Nanobody swaps against a DUF7674 domain-containing protein

How does a small antibody domain hold a helical surface where greasy and charged side chains sit close together? The target is a DUF7674 domain-containing protein from Pseudomonadota, and the binder is a nanobody. Complexes and binding outcomes alike are computed predictions from modelled structures, not measurements.

Target sequence: MNQKAHRSQLIAAIKEKFPELRAEINQERGLLLYEVAVLIRFVQAKIDLGDRESVPVAYQLLNEFYMNGNLAVSSIIRDAVAEDLVLTQTKSLDRTWAFSLLPAALKAERKAWFEFMGYKPE
Starting nanobody, the first parent sequence: QVQLVESGGGSVQAGGSLRLSCAASGVTSGIKAMGWFRQAPGKQREFVAAIVIKDGSLYYADSVKGRFTITRDNAKNTMYLQMDSLKPEDTAVYYCNALARGTDGYFDEYWGQGTQVTVSS

Here is the predicted structure of the unmutated complex.
Amino acid sequence: MNQKAHRSQLIAAIKEKFPELRAEINQERGLLLYEVAVLIRFVQAKIDLGDRESVPVAYQLLNEFYMNGNLAVSSIIRDAVAEDLVLTQTKSLDRTWAFSLLPAALKAERKAWFEFMGYKPE
Amino acid sequence: QVQLVESGGGSVQAGGSLRLSCAASGVTSGIKAMGWFRQAPGKQREFVAAIVIKDGSLYYADSVKGRFTITRDNAKNTMYLQMDSLKPEDTAVYYCNALARGTDGYFDEYWGQGTQVTVSS
């Protein structure tokens, strides 16, 4: 019987893939929303730096747990990607590449959220 | 930016009670969660309690479950921490925290300046 991934598996995976985040995540221990927010801020910084190596790795981890996580895990990831990531274009920053690299399932969730809120499509 | 102001700290004997308040002001529409963290001298900051704004879910550290109660007054954008059955181990600076979108559009944590809680035996 396949079990959906628990939050502890998500946190362990983040720490393994991005060991530089371990200390900051440990300060948020016990609240999954805050722990995931550490990863989201990291991804945001990498997007804004144009780090085309780190961003797809983080996206793959997020997508894996979105697809295979229990409801608490998948819901927090869905909301963080749809609502919290800044993928808009500015005069000084072109984030089109980062939007294009979103895994299909997460991109669909973000598009559905934008449509629900009445925001312009990206 | 969201701004957070704590109040209600002080000194109390073990077994006593205190109620902390955290008023949020400024740009408050992007707040996703509010919480309390604490830091004792020589220790790392630790999570105490939080409330998720979207659905009202409450979270507590194991060390405070059954003794501390977090509530929120939506109309005032104010969060409260009722601390009962206080122990000397609860002595710390207590920080209000908000997980929120700032005016620059970025998602981040925002912190108050902290309020001292001292529990004497």

Both chains are numbered sequentially. At the centre of the site lie target Leu33, Tyr34 and Ala37, which call for greasy or aromatic partners. Around them sit acidic Asp79, Glu83 and Asp84, basic Arg41 and Arg95, and acidic Glu28, so a charge that suits one spot may be repelled at the next. Each trial makes its swaps in the parent sequence. If binding is predicted to improve, the variant becomes the new parent; otherwise the parent stays.

1. Are G35D (CDR1), K54R (CDR2) and Y106F (CDR3) together favourable or unfavourable for binding?
Result: Unfavourable, by a large predicted margin. Gly35 barely meets target Tyr34, while Asp35 forms a salt bridge with target Arg29. Arg54 keeps Lys54's salt bridges to target Asp79 and Glu83. Tyr106 packs on target Gln44, Asp48 and Val86 and hydrogen-bonds to Asp48 and Arg95; Phe106, lacking the hydroxyl, keeps only the Gln44 packing. Binder Phe37 and Asn97 also lose their packing on target Tyr34. That central loss probably matters, though no single swap can be blamed.

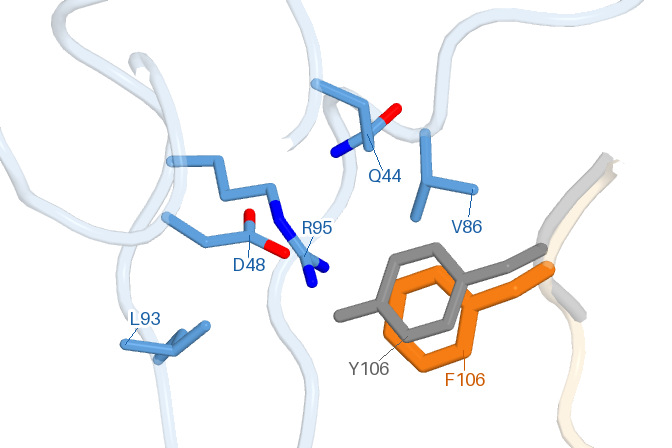
Close-up of Y106F near target Gln44, Asp48, Val86, Leu93 and Arg95, with the old side chain gray, the new one orange and target residues blue. In every panel, a dashed line is a polar contact in that particular model; the text goes by what most predictions agree on, which may be fewer bonds.

2. Should A33M (CDR1) and F107N (CDR3) go into the affinity-maturation round?
Result: No; the pair is predicted to undermine binding badly. In the parent sequence, Ala33 packs on target Tyr34 and Phe107 on target Asp84. The variant's model settles on no reliable arrangement, so its new contacts can't be read. One inference is that Met33 is too bulky for Ala33's place, and that polar Asn107 is a poor stand-in for a greasy ring.

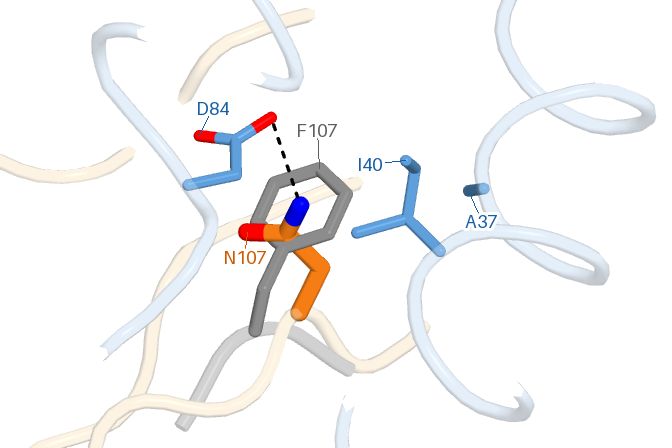
Close-up of F107N near target Ala37, Ile40 and Asp84.

3. Claim: the variant with Y59H (CDR2), N97I and L99Y (both CDR3) binds better than the parent sequence. Agree or disagree?
Result: Disagree; it is predicted to bind far worse. Tyr59 packs on target Leu31, Asn97 packs on and hydrogen-bonds to target Tyr34, and Leu99 packs on target Leu33, Tyr34 and Ala37. The variant has no dependable modelled pose to compare. Ile97 has no side-chain group to replace the hydrogen bond, a likely part of the cost, but the three swaps can't be separated.

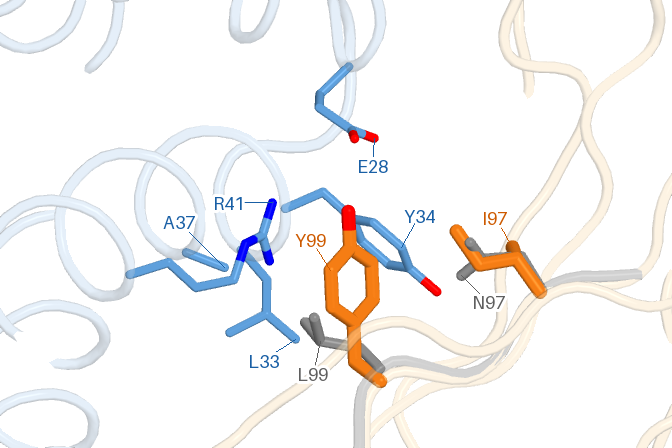
Close-up of L99Y and N97I, the variant laid onto the earlier design's pose, near target Glu28, Leu33, Tyr34, Ala37 and Arg41.

4. Is binding worse or better with K32R (CDR1), Y59L (CDR2) and Y106F (CDR3)?
Result: Worse, by a clear predicted margin. Lys32 has a salt bridge with target Asp84; Arg32 bridges both Glu83 and Asp84 and packs on Leu33. Elsewhere there are losses: Leu59 finds no steady partner where Tyr59 packs on target Leu31, Phe106 keeps only Gln44, and binder Glu109 loses its salt bridge with target Arg41. Small gains by Phe37 on target Leu31 and Lys54 on target Asp79 presumably don't make up for these.

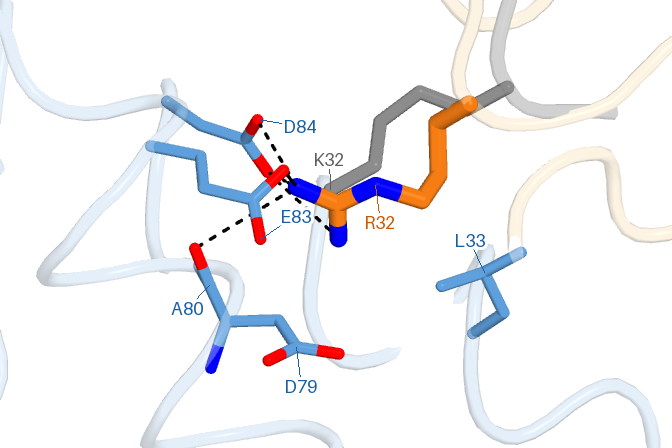
Close-up of K32R near target Leu33, Asp79, Ala80, Glu83 and Asp84.

5. Is binding diminished in the variant with G35P (CDR1), N97F and L99R (both CDR3)?
Result: Yes, greatly diminished, by prediction. The parent's Gly35 only grazes target Tyr34, Asn97 packs on and hydrogen-bonds to it, and Leu99 fills the patch of target Leu33, Tyr34 and Ala37. No trustworthy pose emerges for the variant. Putting charged Arg99 where a greasy side chain packs is a plausible part of the trouble.

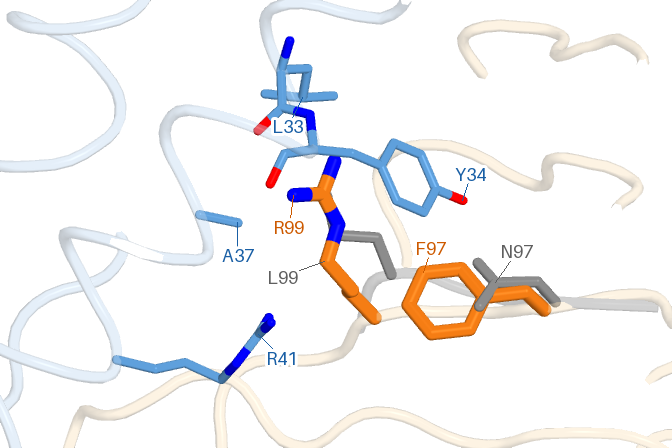
Close-up of L99R and N97F, the variant laid onto the earlier design's pose, near target Leu33, Tyr34, Ala37 and Arg41.

6. Are R101L and E109D, both in CDR3, favourable or unfavourable?
Result: Unfavourable, with a large predicted loss. Arg101's side chain hydrogen-bonds to the backbone of target Glu83; Leu101 can't, and only brushes Glu83 and Asp84. Glu109 packs on target Tyr34 and bridges Arg41, despite lying near like-charged Glu28. Asp109 keeps the bridge and the like-charge clash but loses Tyr34, perhaps because it is shorter.

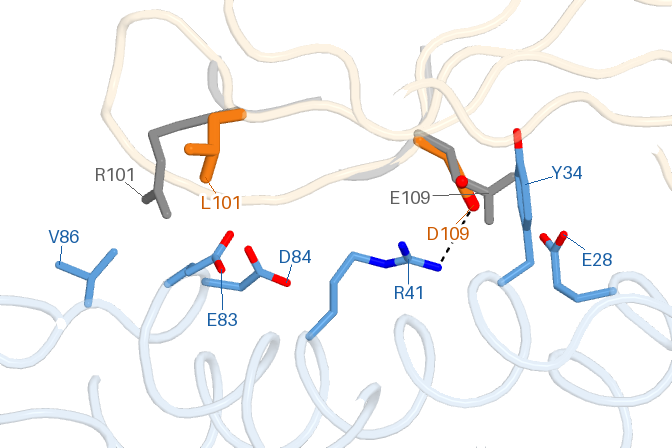
Close-up of E109D and R101L near target Glu28, Tyr34, Arg41, Glu83, Asp84 and Val86.

7. Should Y106F and F107H, neighbours in CDR3, go into the affinity-maturation round?
Result: No; together they are predicted to undermine binding severely. The parent's Tyr106 packs on target Gln44, Asp48 and Val86 and hydrogen-bonds to Asp48 and Arg95, while Phe107 packs on target Asp84. The variant's pose is too uncertain to show what replaces these contacts. His107 is more polar than Phe107, which may suit this spot less well.

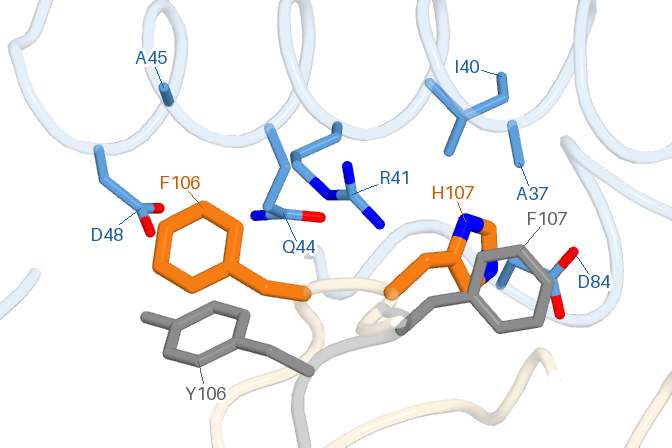
Close-up of Y106F and F107H near target Ala37, Ile40, Arg41, Gln44, Ala45, Asp48 and Asp84.

8. Claim: Y59N (CDR2) with L99S (CDR3) makes a better binder than the parent sequence. Agree or disagree?
Result: Disagree; the prediction is far worse binding. The modelled binder sits differently on the target. Asn59 leaves target Leu31, hydrogen-bonds to the backbone of Met117 and Gly118, and packs on Tyr119. Ser99 leaves target Leu33, Tyr34 and Ala37 for Phe116. Ser is probably too small and polar to hold the central patch as Leu does.

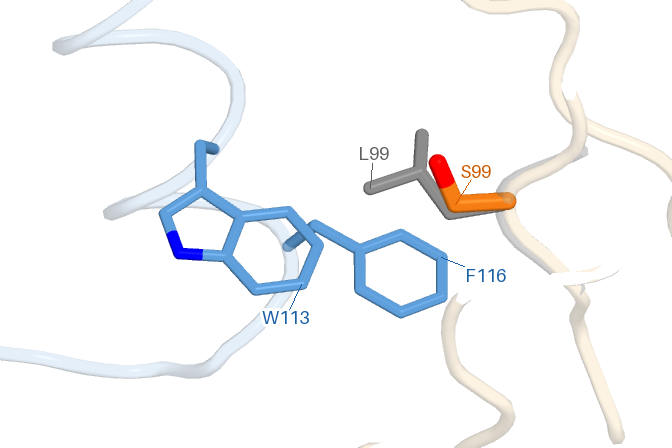
Close-up of L99S near target Trp113 and Phe116, the old binder laid onto the new pose.

9. Is binding worse or better with T28L (CDR1) and E109L (CDR3)?
Result: Better, by a clear predicted margin, so both swaps are carried forward. Residue 28 has no steady target contact before or after. Leu109 gives up Glu109's salt bridge with target Arg41 but packs on Glu28 and Tyr34. Binder Phe37 also gains packing on target Glu28 and Leu31, and binder Gln44 a hydrogen bond to Arg29. This wider contact may explain the gain, but the swaps aren't tested apart.

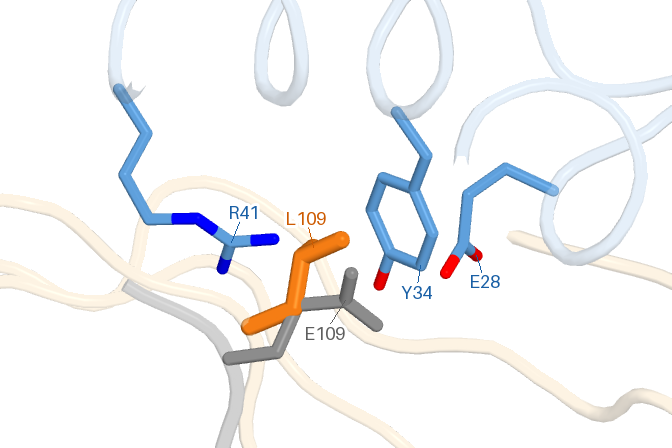
Close-up of E109L near target Glu28, Tyr34 and Arg41.

10. Is binding diminished by G35R (CDR1) and F107W (CDR3)?
Result: Yes, strongly diminished, by prediction. The new side chains do make contacts: Arg35 bridges target Glu28 and packs on Tyr34, Trp107 adds a hydrogen bond to its packing on Asp84, and Leu109 now packs on Arg41. But binder Phe37 loses target Glu28, Leu31 and Tyr34 altogether. Bulky Arg35 in place of Gly may crowd that region.

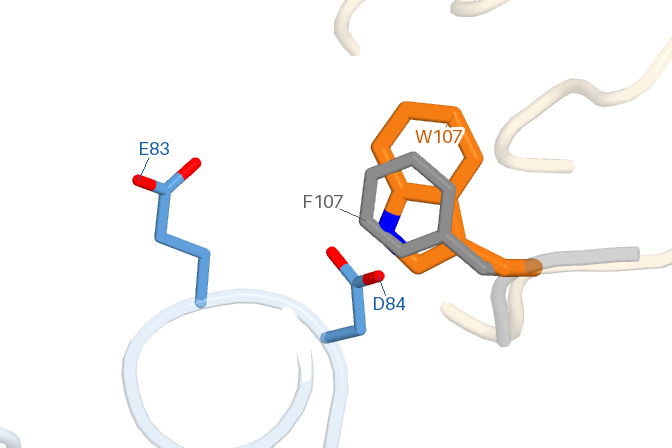
Close-up of F107W near target Glu83 and Asp84.

11. Are L99E and D108W, both in CDR3, favourable or unfavourable?
Result: Unfavourable, by a clear predicted margin. Glu99 keeps target Tyr34 but loses Leu33 and Ala37, and comes near like-charged Asp84. Trp108 still packs on target Arg41, without Asp108's salt bridge; Leu109 gains packing there too. A negative charge in the greasy centre, close to another acid, is a likely handicap.

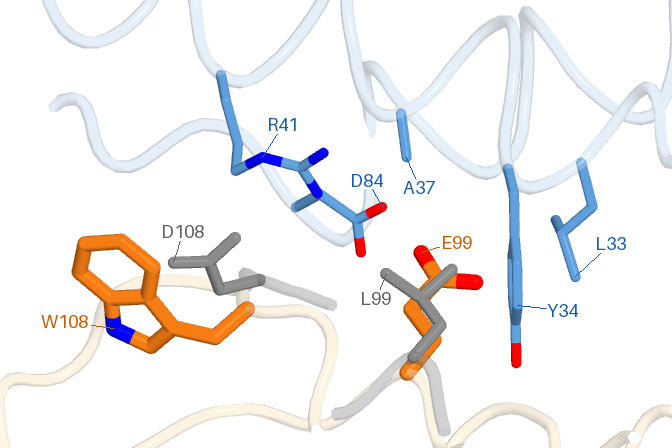
Close-up of L99E and D108W near target Leu33, Tyr34, Ala37, Arg41 and Asp84.

12. Should A50V (CDR2), R101H and F107L (both CDR3) go into the affinity-maturation round?
Result: Yes; together they are predicted to boost binding clearly, and all three are carried forward. Val50 packs on target Tyr34 as well as Ala50's Leu31, and binder Val52 gains Leu33. Arg101 barely meets Glu83 in this parent, whereas His101 packs on and hydrogen-bonds to target Asp84. Leu107 keeps Asp84 and adds Ala37. Losses are Gln44's hydrogen bond to target Arg29 and Asp108's contacts with Arg41. The extra greasy packing probably helps, though credit can't be divided.

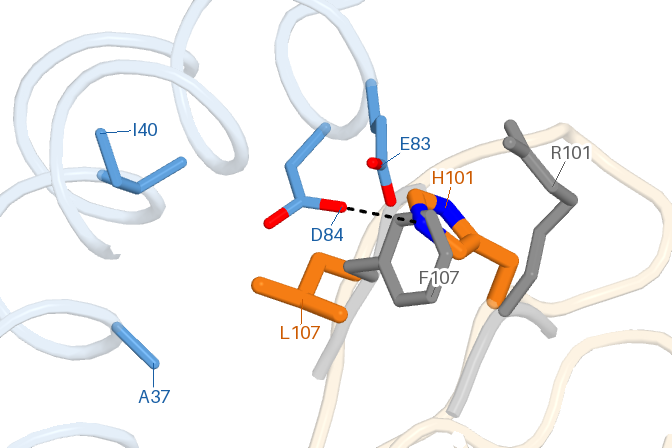
Close-up of F107L and R101H near target Ala37, Ile40, Glu83 and Asp84.

13. Claim: K32N, A33S and M34Y, all in CDR1, improve on the parent sequence. Agree or disagree?
Result: Disagree; binding is predicted to be far worse. Lys32 bridges target Glu83 and Asp84, but Asn32 has only a hydrogen bond to Asp84. Ser33 trades Ala33's packing on target Tyr34 for a hydrogen bond, and binder residue 34 barely meets target Tyr34 either way. Asp108 regains its bridge to target Arg41. Losing Lys32's positive charge beside two acids is a likely cost.

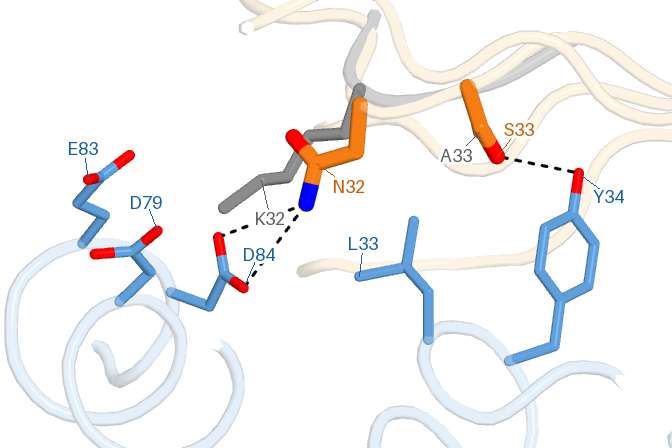
Close-up of K32N and A33S near target Leu33, Tyr34, Asp79, Glu83 and Asp84.

14. Is binding worse or better with Y106F and D108E, both in CDR3?
Result: Neither; it is predicted to be about unchanged, and the parent stays. Phe106 keeps the packing on target Gln44 and Val86 but loses the hydrogen bonds to Asp48 and Arg95. Glu108 forms a salt bridge with target Arg41, which Asp108 barely meets, and Leu107's backbone hydrogen-bonds to Arg41. These gains may offset the losses.

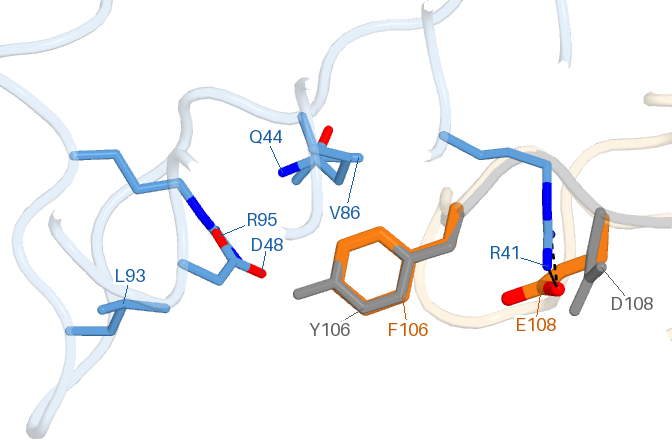
Close-up of Y106F and D108E near target Arg41, Gln44, Asp48, Val86, Leu93 and Arg95.

15. Is binding diminished by A33I (CDR1) and L99G (CDR3)?
Result: Yes, strongly diminished, by prediction. Ile33 packs on target Leu33 as well as Tyr34, and Asp108 regains its bridge to Arg41. Gly99, however, has only a backbone hydrogen bond to target Tyr34 in place of Leu99's packing. Val50 also loses target Tyr34, and Tyr59 loses Leu31. With no side chain, Gly99 probably leaves the greasy centre underfilled.

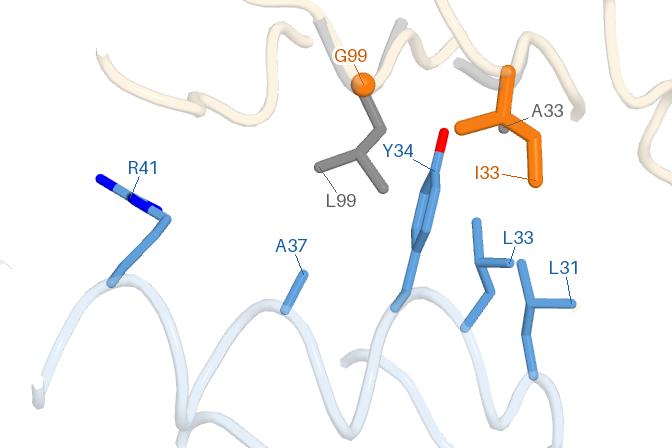
Close-up of L99G and A33I near target Leu31, Leu33, Tyr34, Ala37 and Arg41.

16. Are L99V and G105L, both in CDR3, favourable or unfavourable?
Result: Unfavourable, again with a large predicted loss. Val99 still packs on target Leu33 and Tyr34 but no longer on Ala37, as might follow from a shorter side chain. Ala33 loses target Tyr34, residue 105 barely meets Val86 before or after, and Asp108 gains a bridge to Arg41. The contact changes look modest for so large a drop, so they don't fully explain it.

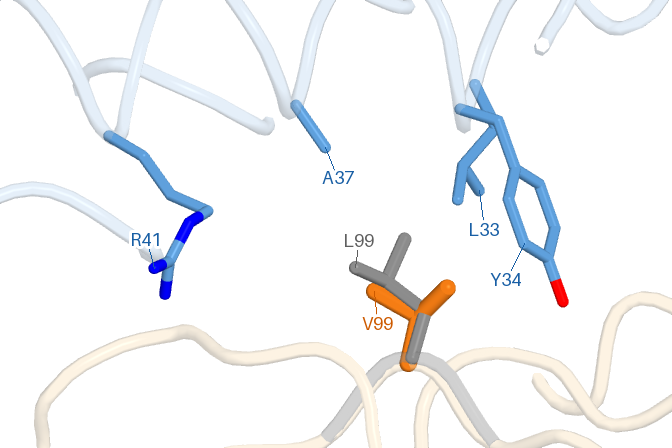
Close-up of L99V near target Leu33, Tyr34, Ala37 and Arg41.

17. Should H101K and L109E, both in CDR3, go into the affinity-maturation round?
Result: Optional; predicted binding seems unaffected, and the parent stays. Lys101 gives up His101's contacts with target Asp84 for a side-chain hydrogen bond to the backbone of Glu83. Glu109 keeps target Tyr34 and swaps packing on Arg41 for a salt bridge, but sits near like-charged Glu28. Gains and losses may roughly cancel.

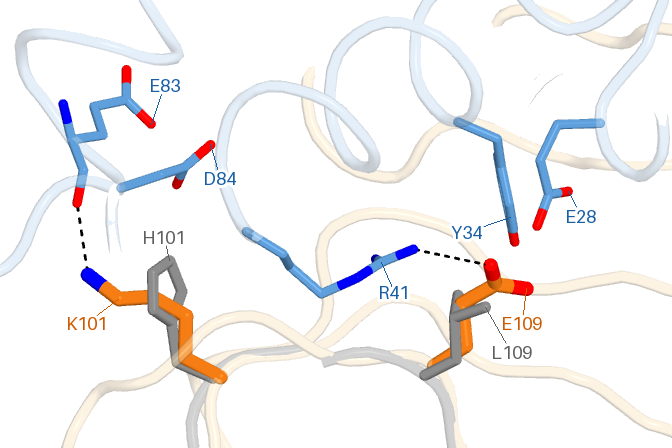
Close-up of L109E and H101K near target Glu28, Tyr34, Arg41, Glu83 and Asp84.

The overall best is the variant from trial 12, which carries T28L, A50V, R101H, F107L and E109L. It is predicted to bind far better than the starting nanobody.

Final sequence: QVQLVESGGGSVQAGGSLRLSCAASGVLSGIKAMGWFRQAPGKQREFVAVIVIKDGSLYYADSVKGRFTITRDNAKNTMYLQMDSLKPEDTAVYYCNALAHGTDGYLDLYWGQGTQVTVSS

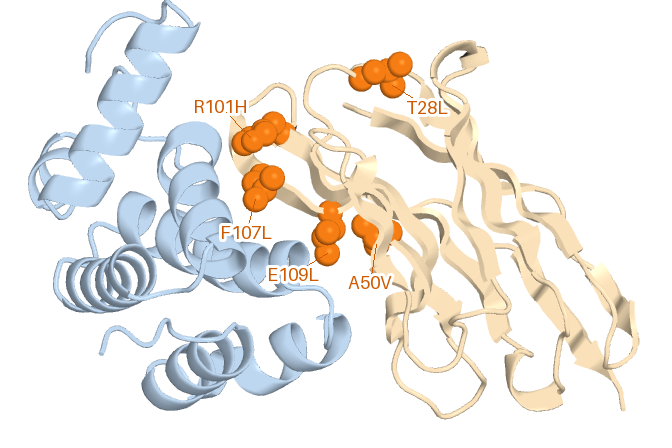
The whole final complex, target pale blue and binder pale orange, with the side chains that differ from the start as orange spheres.

What does this target want from a binder? The predictions favor a greasy centre with well-placed charge around it. Leu99 is the clearest case: Tyr, Arg, Ser, Glu, Gly and Val all do worse there, though always alongside other swaps. Val50 and Leu107 seem to extend that packing, while Asn, His and Trp at 107 all appear in losing combinations. Asn97, which both packs on and hydrogen-bonds to target Tyr34, is best kept, as are small Ala33, Gly35 and aromatic Tyr59.

Around the edge, a positive charge at 32 and 54 suits the target's acids at 79, 83 and 84. Position 101 accepts His or Lys, but Leu fares badly in company. Position 109 accepts Leu or Glu, while shorter Asp appears in a large loss. Tyr106 offers useful hydrogen bonds, yet Phe can be tolerated when Glu108 joins it. Above all, the predictions advise against putting charge or small polar groups in the greasy centre, or bulk at position 35. Because every trial combines swaps, these remain leanings rather than proofs.